# Questions for a Helical Surface

What does a helical surface ask of an antibody that covers it? Here the surface combines greasy patches, a large aromatic or two, and a dense scatter of positive and negative charges. It belongs to an integral membrane protein from Gracilibacillus, and the binder is an antibody Fv, with a heavy chain (HC) and a light chain (LC).

Both the complexes and the binding outcomes here are computed predictions, not measurements.

The target chain: MQINQFIKQNREDWERLETLITQLQKKKSYAVIEEFQHTYQKVARQLSYSQTYFPNDNVTNYLNEIVAKAHNVLYQSQQSSWKQAYHSFQLNL

The starting binder: VH: EVQLVESGGGLVQPGGSLRLSCAASGFTFSNYAMHWVRQAPGKGLEWVASINTRSGSTSYADSVKGRFTISADTSKNTAYLQMNSLRAEDTAVYYCARDNGELRPDGTTSLLSYMGYWGQGTLVTVSS VL: DIQMTQSPSSLSASVGDRVTITCRASQSITFLAAWYQQKPGKAPKLLIYSNDDLQSGVPSRFSGSRSGTDFTLTISSLQPEDFATYYCQQKRGNLYTFGQGTKVEIK

Predicted structure:
């Protein structure tokens, strides 16, 4: 697949992931977390494809950057899930 | 037919304020982001501000941040630029532009967000 | 800081000439650009988006391409109505940046 076709086919997922990163940093909900995880996995596969076929292209540099940012947010979200669950349990007691 | 008509330009003293309006027609206003771009006499284009008309999210160039406010009234199909603490370097023709892409209901901003349609501009002169 | 550096700043060419204008992005993550034409006293007009897609109504003598951080606008056979200033533009996050412009003058 040529680089311009790759961009056109996949850029909406990249746009969504960037938006979800911002949403998770401001407000955490199960719906946003679930969509974020699905979108992250999709974009991570697209990064793997880009690393294979366009290893030196700016698109691959961009995808590395947003996937790395998403990974950090996902890791922070998983750590805070224990805090949220613990807090909810205390409120219901 | 997409039409954008700017108004509210004029002569103002440094430190003064003006509000620009961009009346839009020929499209569903809440489906497109709106932009302000300015051009000083004899100079190039400078992006000023943008608004997502669906989410209300805004962004500004560093040169105007804290002084200018972009807003939109979807009931009037109108975007606004409130300009405060005006300086001589703000002297320019101010264009409004509609984004080329339709906003998604989920609030996602497009990587292909470019200025597809332009008004004819309104002149703002900041001078003593 | 995101910058788009256009070259040349101006050029003179004859009707029928091939004209090339280059815009260089300051960051190696920039992969999309747009091109605008502006005639004196008129609003800008979008010519090309997504590097190489022609806006509706734009003549096929206009084309665009990208190599790395270099974005190129080409006019294959310059016409008298192509006398104008041309701007490149990128978007990064929610911020927009125009190049400084290239004035094309017909000899």
């Amino acid at each position: 697949m040529q680089i311009n076709q790759f961009i056109k086919q996949n850029r909406e997922d990249w746009e969504r992931l960037e938006t979800l990163i911002t949403q998770l940093q401001k407000k955490k909900s199960y719906a946003v977390i679930e969509e974020f995880q699905h979108t992250y996995q999709k974009v991570a596969r697209q990064l793997s494809y880009s690393q294979t076929y366009f290893p030196n292209d700016n698109v691959t540099n961009y995808l590395n950057e947003i996937v790395a940012k998403a990974h950090n947010v996902l890791y922070q979200s998983q750590q805070s899930s224990w805090k949220q669950a613990y807090h909810s349990f205390q409120l219901n007691l | 037919e997409v039409q954008l008509v700017e108004s509210g330009g004029g002569l103002v003293q440094p430190g003064g304020s003006l509000r620009l309006s961009c009346a839009a027609s020929g499209f569903t206003f809440s489906n497109y982001a709106m932009h302000w771009v300015r051009q000083a006499p004899g100079k190039g284009l400078e992006w000023v501000a943008s608004i997502n008309t669906r989410s209300g999210s805004t962004s500004y160039a560093d040169s105007v941040k804290g002084r200018f406010t972009i807003s939109a009234d979807t009931s009037k199909n109108t975007a606004y630029l409130q300009m405060n603490s005006l300086r001589a370097e703000d002297t320019a023709v101010y264009y409004c532009a509609r984004d080329n892409g339709e906003l998604r209901p989920d609030g996602t901003t497009s990587l292909l967000s470019y200025m597809g349609y332009w008004g004819q501009g309104t002149l703002v002169t900041v001078s003593s | 800081d995101i910058q788009m550096t256009q070259s040349p700043s101006s050029l003179s060419a004859s009707v029928g000439d091939r004209v090339t204008i280059t815009c260089r992005a300051s960051q190696s993550i920039t992969f999309l650009a747009a091109w605008y034409q502006q005639k004196p006293g008129k609003a800008p007009k979008l010519l090309i988006y997504s590097n190489d897609d022609l806006q509706s109504g734009v003549p096929s003598r206009f084309s665009g391409s990208r190599s790395g951080t270099d974005f190129t606008l080409t006019i294959s056979s310059l016409q008298p109505e192509d006398f104008a200033t041309y701007y490149c533009q990128q978007k990064r996050g929610n911020l927009y940046t125009f190049g400084q412009g290239t004035k094309v003058e017909i000899k």

Residues are numbered sequentially along each chain. Each variant is compared with the reference, meaning the best design so far. At first that is the starting binder, whose LC F31 sits against target I7, W14, V59 and Y62, while LC D53 pairs with target K8.

## 1. LC T30Y

I would like to ask, if you don't mind, whether LC T30Y is bad news for binding. Neither good nor bad, the prediction says, and the reference stays. T30 sits in the first light-chain loop, where its backbone hydrogen-bonds to target N58. Y30 keeps that bond. Probably the edit matters little because the contact belongs to the backbone, and the larger ring finds no steady partner of its own.

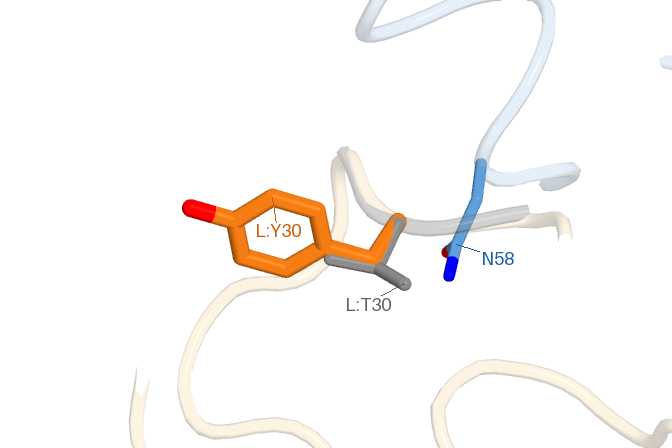
Close-up of LC T30Y beside target N58, with the old side chain in gray, the new one in orange and the target in blue. In every panel, a dashed line is a polar contact in that particular model; the discussion ignores those that don't recur across predictions.

## 2. HC L111D

Is complex formation with the target favoured or disfavoured by HC L111D? Favoured, by prediction, and this variant becomes the reference. L111, in the third heavy-chain loop, lies against target W14 and E15. D111 reaches R11 instead and forms a salt bridge, though it also sits near the like-charged E15. The likely reason is that the new attraction to R11 outweighs that repulsion.

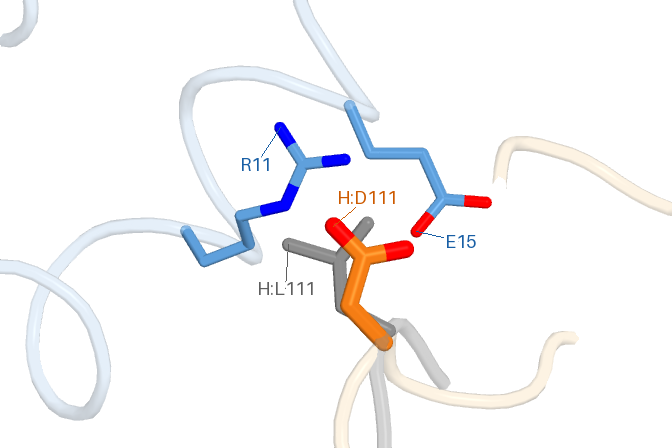
Close-up of HC L111D near target R11 and E15, with the old binder laid onto the new pose.

## 3. LC I29F

Claim: the LC I29F variant is a better binder than the reference. Agree or disagree? Disagree; it is predicted to be about equal, so the reference stands. I29 rests against target Y62, and F29 does the same. One greasy side chain replaces another, which plausibly explains the even result. Nearby, LC S28 loses its contact with target N58, at no visible cost.

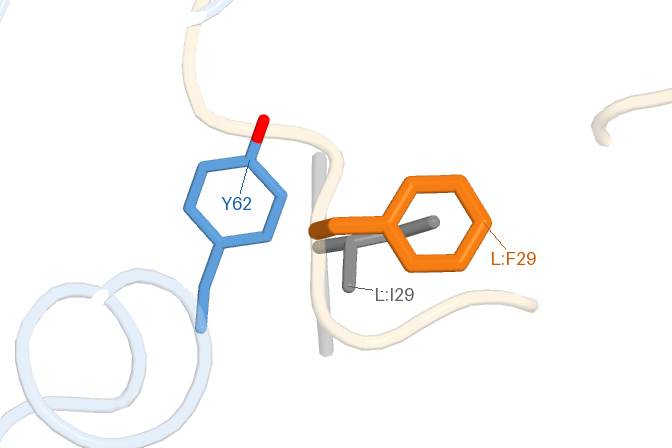
Close-up of LC I29F beside target Y62.

## 4. HC D111G + LC F31A + LC G93E

Might I ask whether HC D111G + LC F31A + LC G93E is bad news for the binder? Yes, very bad news in the prediction, and the reference is kept. G111 has no side chain to pair with target R11. A31 gives up nearly all that F31 held: target I7, N58, V59 and Y62. E93 does gain a salt bridge with target K69, but the whole binder shifts. Lost charge pairing and lost greasy contact probably both hurt, though the shares can't be separated.

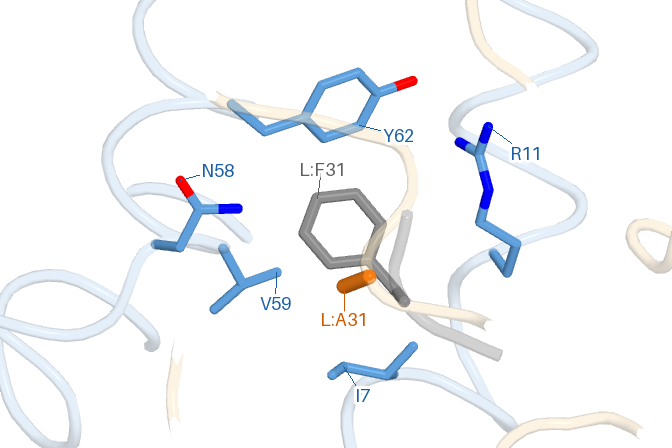
Close-up of LC F31A among target I7, R11, N58, V59 and Y62.

## 5. LC F31L

Does LC F31L, on its own, favour or disfavour the complex? It disfavours it, according to the model, and the reference remains. Here is a puzzle for you: L31 still touches target I7, V59 and Y62, and it trades N58 for W14. The list of contacts hardly shrinks. Perhaps the flat aromatic ring simply fills this greasy site better than leucine does, but the contacts alone don't prove it.

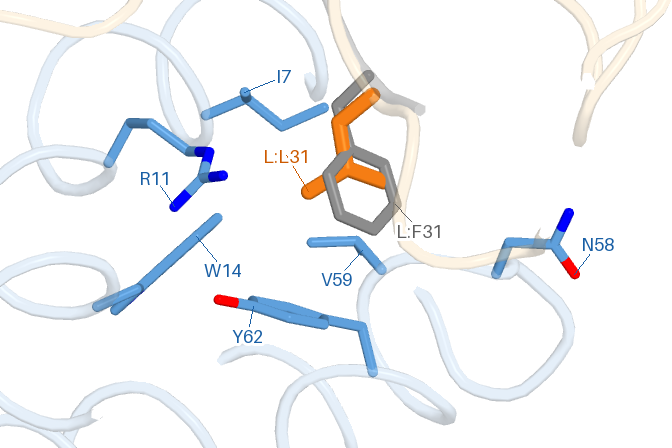
Close-up of LC F31L among target I7, R11, W14, N58, V59 and Y62.

## 6. LC L32K

Claim: LC L32K improves on the reference. Agree or disagree? Disagree; predicted binding is far worse, and the edit is dropped. In the reference, L32 lies against target I7. With K32 the model can't settle on a placement, so no new contacts can be read. A likely reason is charge: lysine is a poor match for a greasy neighbour, and target K8 and R11, both positive, are close at hand.

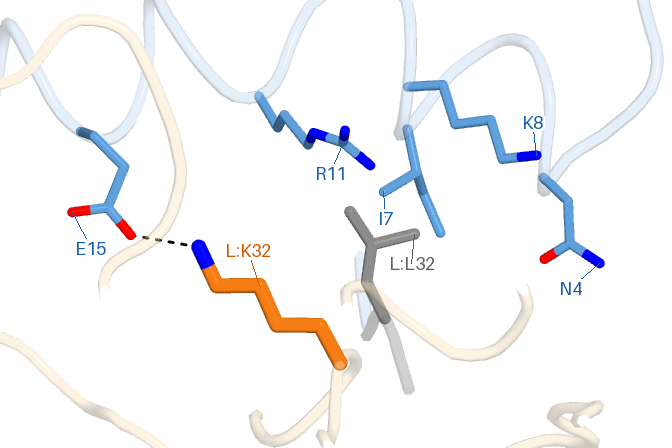
Close-up of LC L32K near target N4, I7, K8, R11 and E15.

## 7. LC S28R + LC F31V + LC R92W

Would LC S28R + LC F31V + LC R92W be bad news for binding, if I may ask? Yes, the predicted loss is large, and the reference holds. R28 gains a backbone hydrogen bond to target N58 and touches N61, while W92 settles on Y62. Yet V31 keeps only N58 and V59, and HC D111 loses its contact with target R11. The smaller side chain at 31 may leave the greasy site underfilled, but no single edit can be blamed.

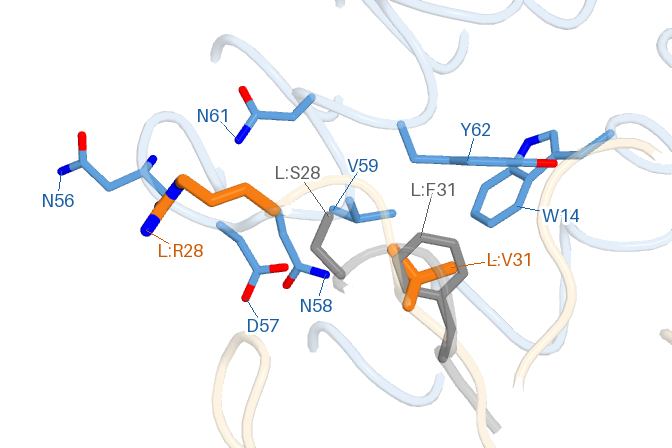
Close-up of LC S28R and LC F31V near target W14, N56, D57, N58, V59, N61 and Y62.

## 8. LC L32Y + LC D52F + LC K91F

Is the complex favoured or disfavoured by LC L32Y + LC D52F + LC K91F? Strongly disfavoured, the prediction says, so the reference continues. Three things are at stake: L32 against target I7, D52 with its hydrogen bond to N4 and salt bridge to K8, and K91, which only brushes E15. No reliable arrangement emerges for the variant. Three bulky rings may simply crowd the site, though the model can't show where.

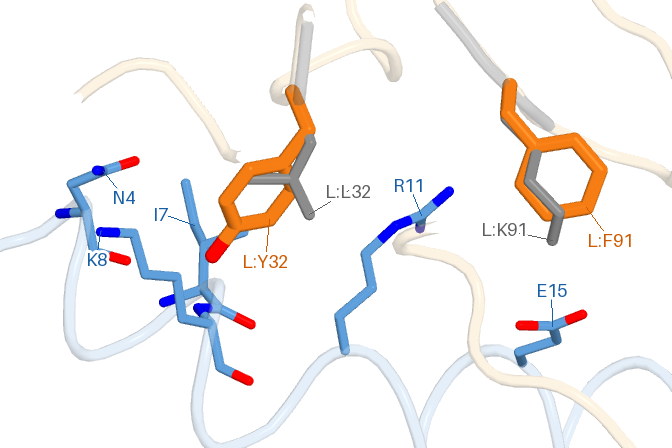
Close-up of LC L32Y and LC K91F near target N4, I7, K8, R11 and E15, with the variant laid onto the earlier design's pose.

## 9. LC F31E + LC L32A + LC D53N

Claim: LC F31E + LC L32A + LC D53N makes a better binder than the reference. Do you agree? Disagree; it is predicted to bind far worse, and the reference is unchanged. F31 covers target I7, N58, V59 and Y62, L32 touches I7, and D53 holds K8 by a salt bridge. The variant has no trustworthy pose to compare. Still, a charge replaces a ring, a leucine shrinks, and a charged partner for K8 turns neutral, and any of these could plausibly cost binding.

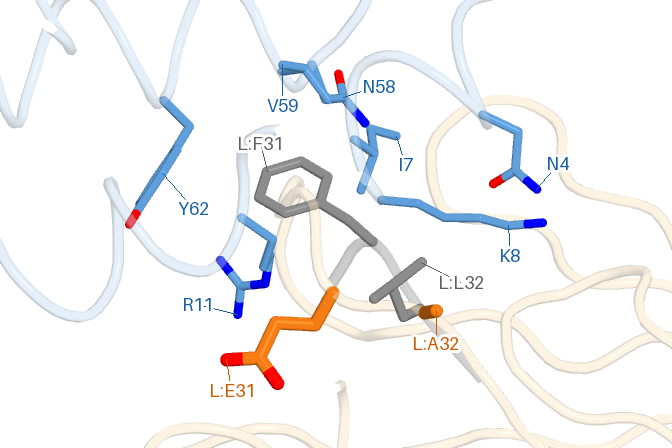
Close-up of LC F31E and LC L32A near target N4, I7, K8, R11, N58, V59 and Y62, with the variant laid onto the earlier design's pose.

## 10. HC D111L + HC Y114F + LC F31L

Let me ask politely whether HC D111L + HC Y114F + LC F31L is bad news. It is, and by a wide margin in the prediction; nothing is carried forward. L111 still touches target R11, E12 and E15, but the salt bridge with R11 is gone. Position 114 has no steady contact before or after. L31 behaves as it did alone, where it was already predicted to be worse. Losing the charge pair probably adds to that.

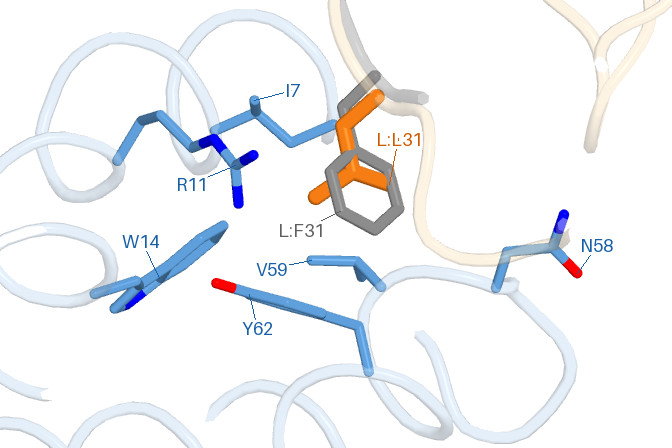
Close-up of LC F31L among target I7, R11, W14, N58, V59 and Y62.

## 11. LC S50A + LC D52M + LC G93L

Do LC S50A + LC D52M + LC G93L favour complex formation or not? They favour it, the model predicts, and all three edits enter the reference. A50 keeps its backbone hydrogen bond to target N4 and its contact with K8. M52 gives up the salt bridge to K8 and lies against N4. L93 now touches E15 and bonds to it through its backbone, where G93 barely reached. Perhaps the loss at 52 is bearable because LC D53 still pairs with K8.

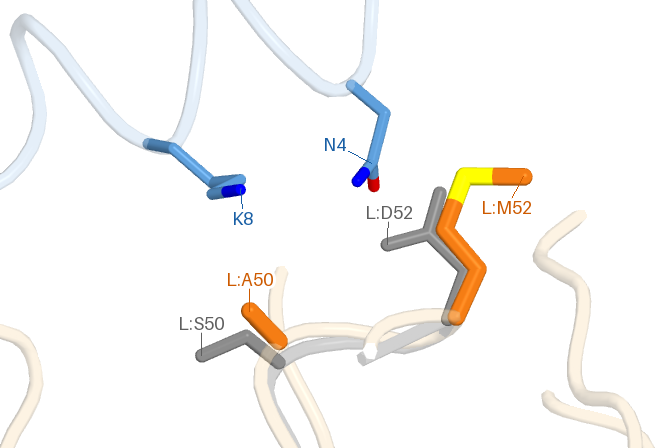
Close-up of LC S50A and LC D52M near target N4 and K8.

## 12. LC F31I + LC L32I + LC D53S

Claim: LC F31I + LC L32I + LC D53S beats the reference. Agree or disagree? Disagree; the predicted binding is far worse, and the edits are left behind. F31 now spans target I7, W14, N58, V59 and Y62, L32 touches I7 and R11, and D53 pairs with K8. The variant yields no dependable pose. Serine can't replace aspartate's charge, which may contribute, but the three edits can't be untangled.

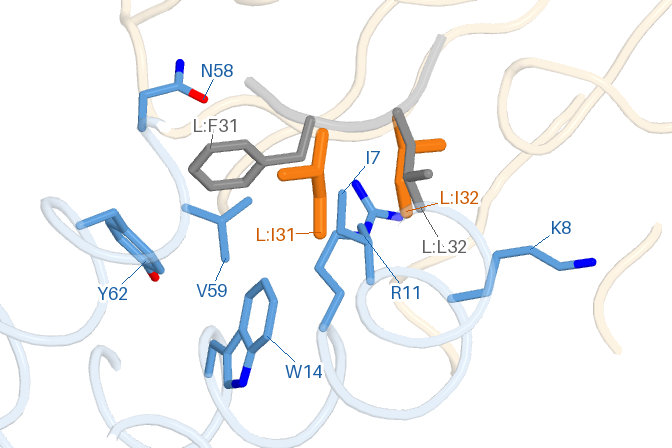
Close-up of LC F31I and LC L32I near target I7, K8, R11, W14, N58, V59 and Y62, with the variant laid onto the earlier design's pose.

## 13. HC E102P + LC T30I + LC F31V

Is HC E102P + LC T30I + LC F31V bad news for the binder, would you say? No, it's good news: predicted binding improves, and this becomes the reference. I30 takes over the very residues F31 held, target I7, W14, N58, V59 and Y62, and its backbone bonds to R11. V31 now only grazes R11. The greasy site seems to stay filled, from the neighbouring position. HC 102 has no steady contact either way, so its share is unknown.

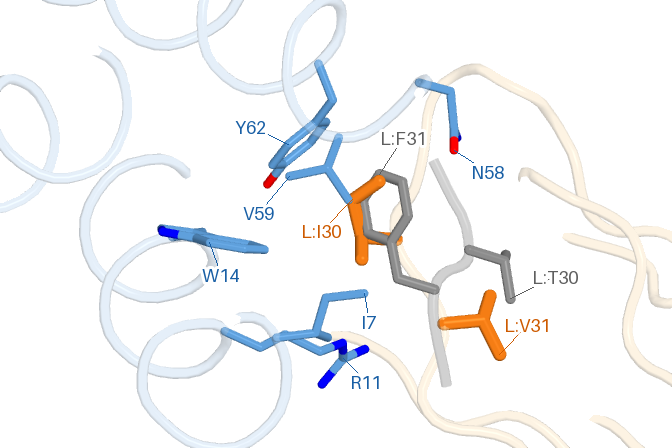
Close-up of LC T30I and LC F31V among target I7, R11, W14, N58, V59 and Y62.

## 14. HC L112F + LC D53N + LC R92K

Is binding favoured or disfavoured by HC L112F + LC D53N + LC R92K? Disfavoured, and heavily, in the prediction; the reference stays. HC L112 leaves target K8, and F112 lands on E18, I21 and K69. N53 swaps the salt bridge with K8 for a hydrogen bond to Q25, and K92 loses R92's salt bridge with E18. The binder sits differently, and two lost charge pairs are a plausible part of the cost.

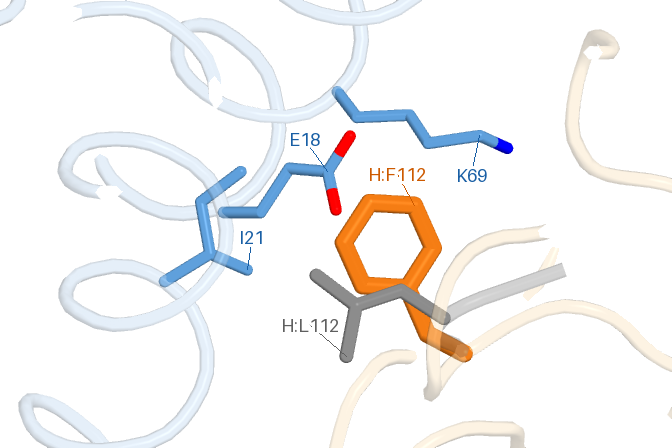
Close-up of HC L112F near target E18, I21 and K69, with the old binder laid onto the new pose.

## 15. HC D111W + LC I30E + LC L93R

Claim: HC D111W + LC I30E + LC L93R is an improvement on the reference. Agree or disagree? Disagree; it is predicted to be far worse, and the reference stands. At stake are D111's salt bridge with target R11, I30's broad greasy contact, and L93's hold on E15. The model finds no convincing placement for the variant. A negative charge in I30's greasy site is a likely problem, but the blame can't be divided.

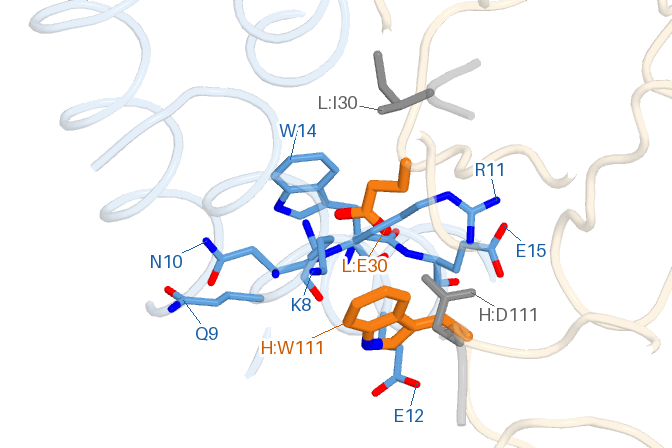
Close-up of HC D111W and LC I30E near target K8, Q9, N10, R11, E12, W14 and E15, with the variant laid onto the earlier design's pose.

## What this target wants

The overall best is the variant carrying HC E102P, HC L111D, LC T30I, LC F31V, LC S50A, LC D52M and LC G93L, predicted to bind far better than the starting binder.

The final binder: VH: EVQLVESGGGLVQPGGSLRLSCAASGFTFSNYAMHWVRQAPGKGLEWVASINTRSGSTSYADSVKGRFTISADTSKNTAYLQMNSLRAEDTAVYYCARDNGPLRPDGTTSDLSYMGYWGQGTLVTVSS VL: DIQMTQSPSSLSASVGDRVTITCRASQSIIVLAAWYQQKPGKAPKLLIYANMDLQSGVPSRFSGSRSGTDFTLTISSLQPEDFATYYCQQKRLNLYTFGQGTKVEIK

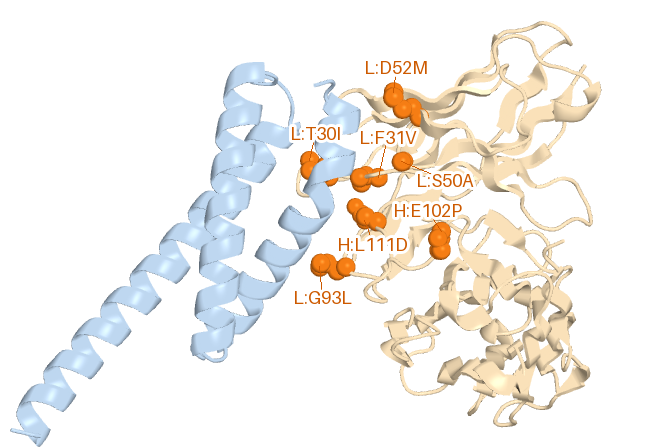
The whole final complex, with the target in pale blue, the binder in pale orange, and the side chains that differ from the start as orange spheres.

So what do the predictions favor? First, a greasy side chain over target I7, W14, V59 and Y62. Phenylalanine at LC 31 does this, and leucine alone there is worse. Isoleucine at LC 30 can take over, after which valine at 31 is tolerated.

Second, leucine at LC 32. Lysine alone is very costly there, and tyrosine, alanine and isoleucine appear only in losing combinations.

Third, acids facing the target's basic residues. Aspartate at HC 111 pairs with R11 and is the one improvement seen in isolation; glycine, leucine and tryptophan there all come in losing groups. Aspartate at LC 53 pairs with K8, and every variant that changes it fares far worse, always alongside other edits.

With less certainty, arginine at LC 92 suits target E18, and alanine at LC 50, methionine at LC 52 and leucine at LC 93 arrive together in a gain. LC 29 accepts either isoleucine or phenylalanine.

What should you avoid? Charge in the greasy site, lysine at LC 32, and giving up the acids that meet R11 and K8.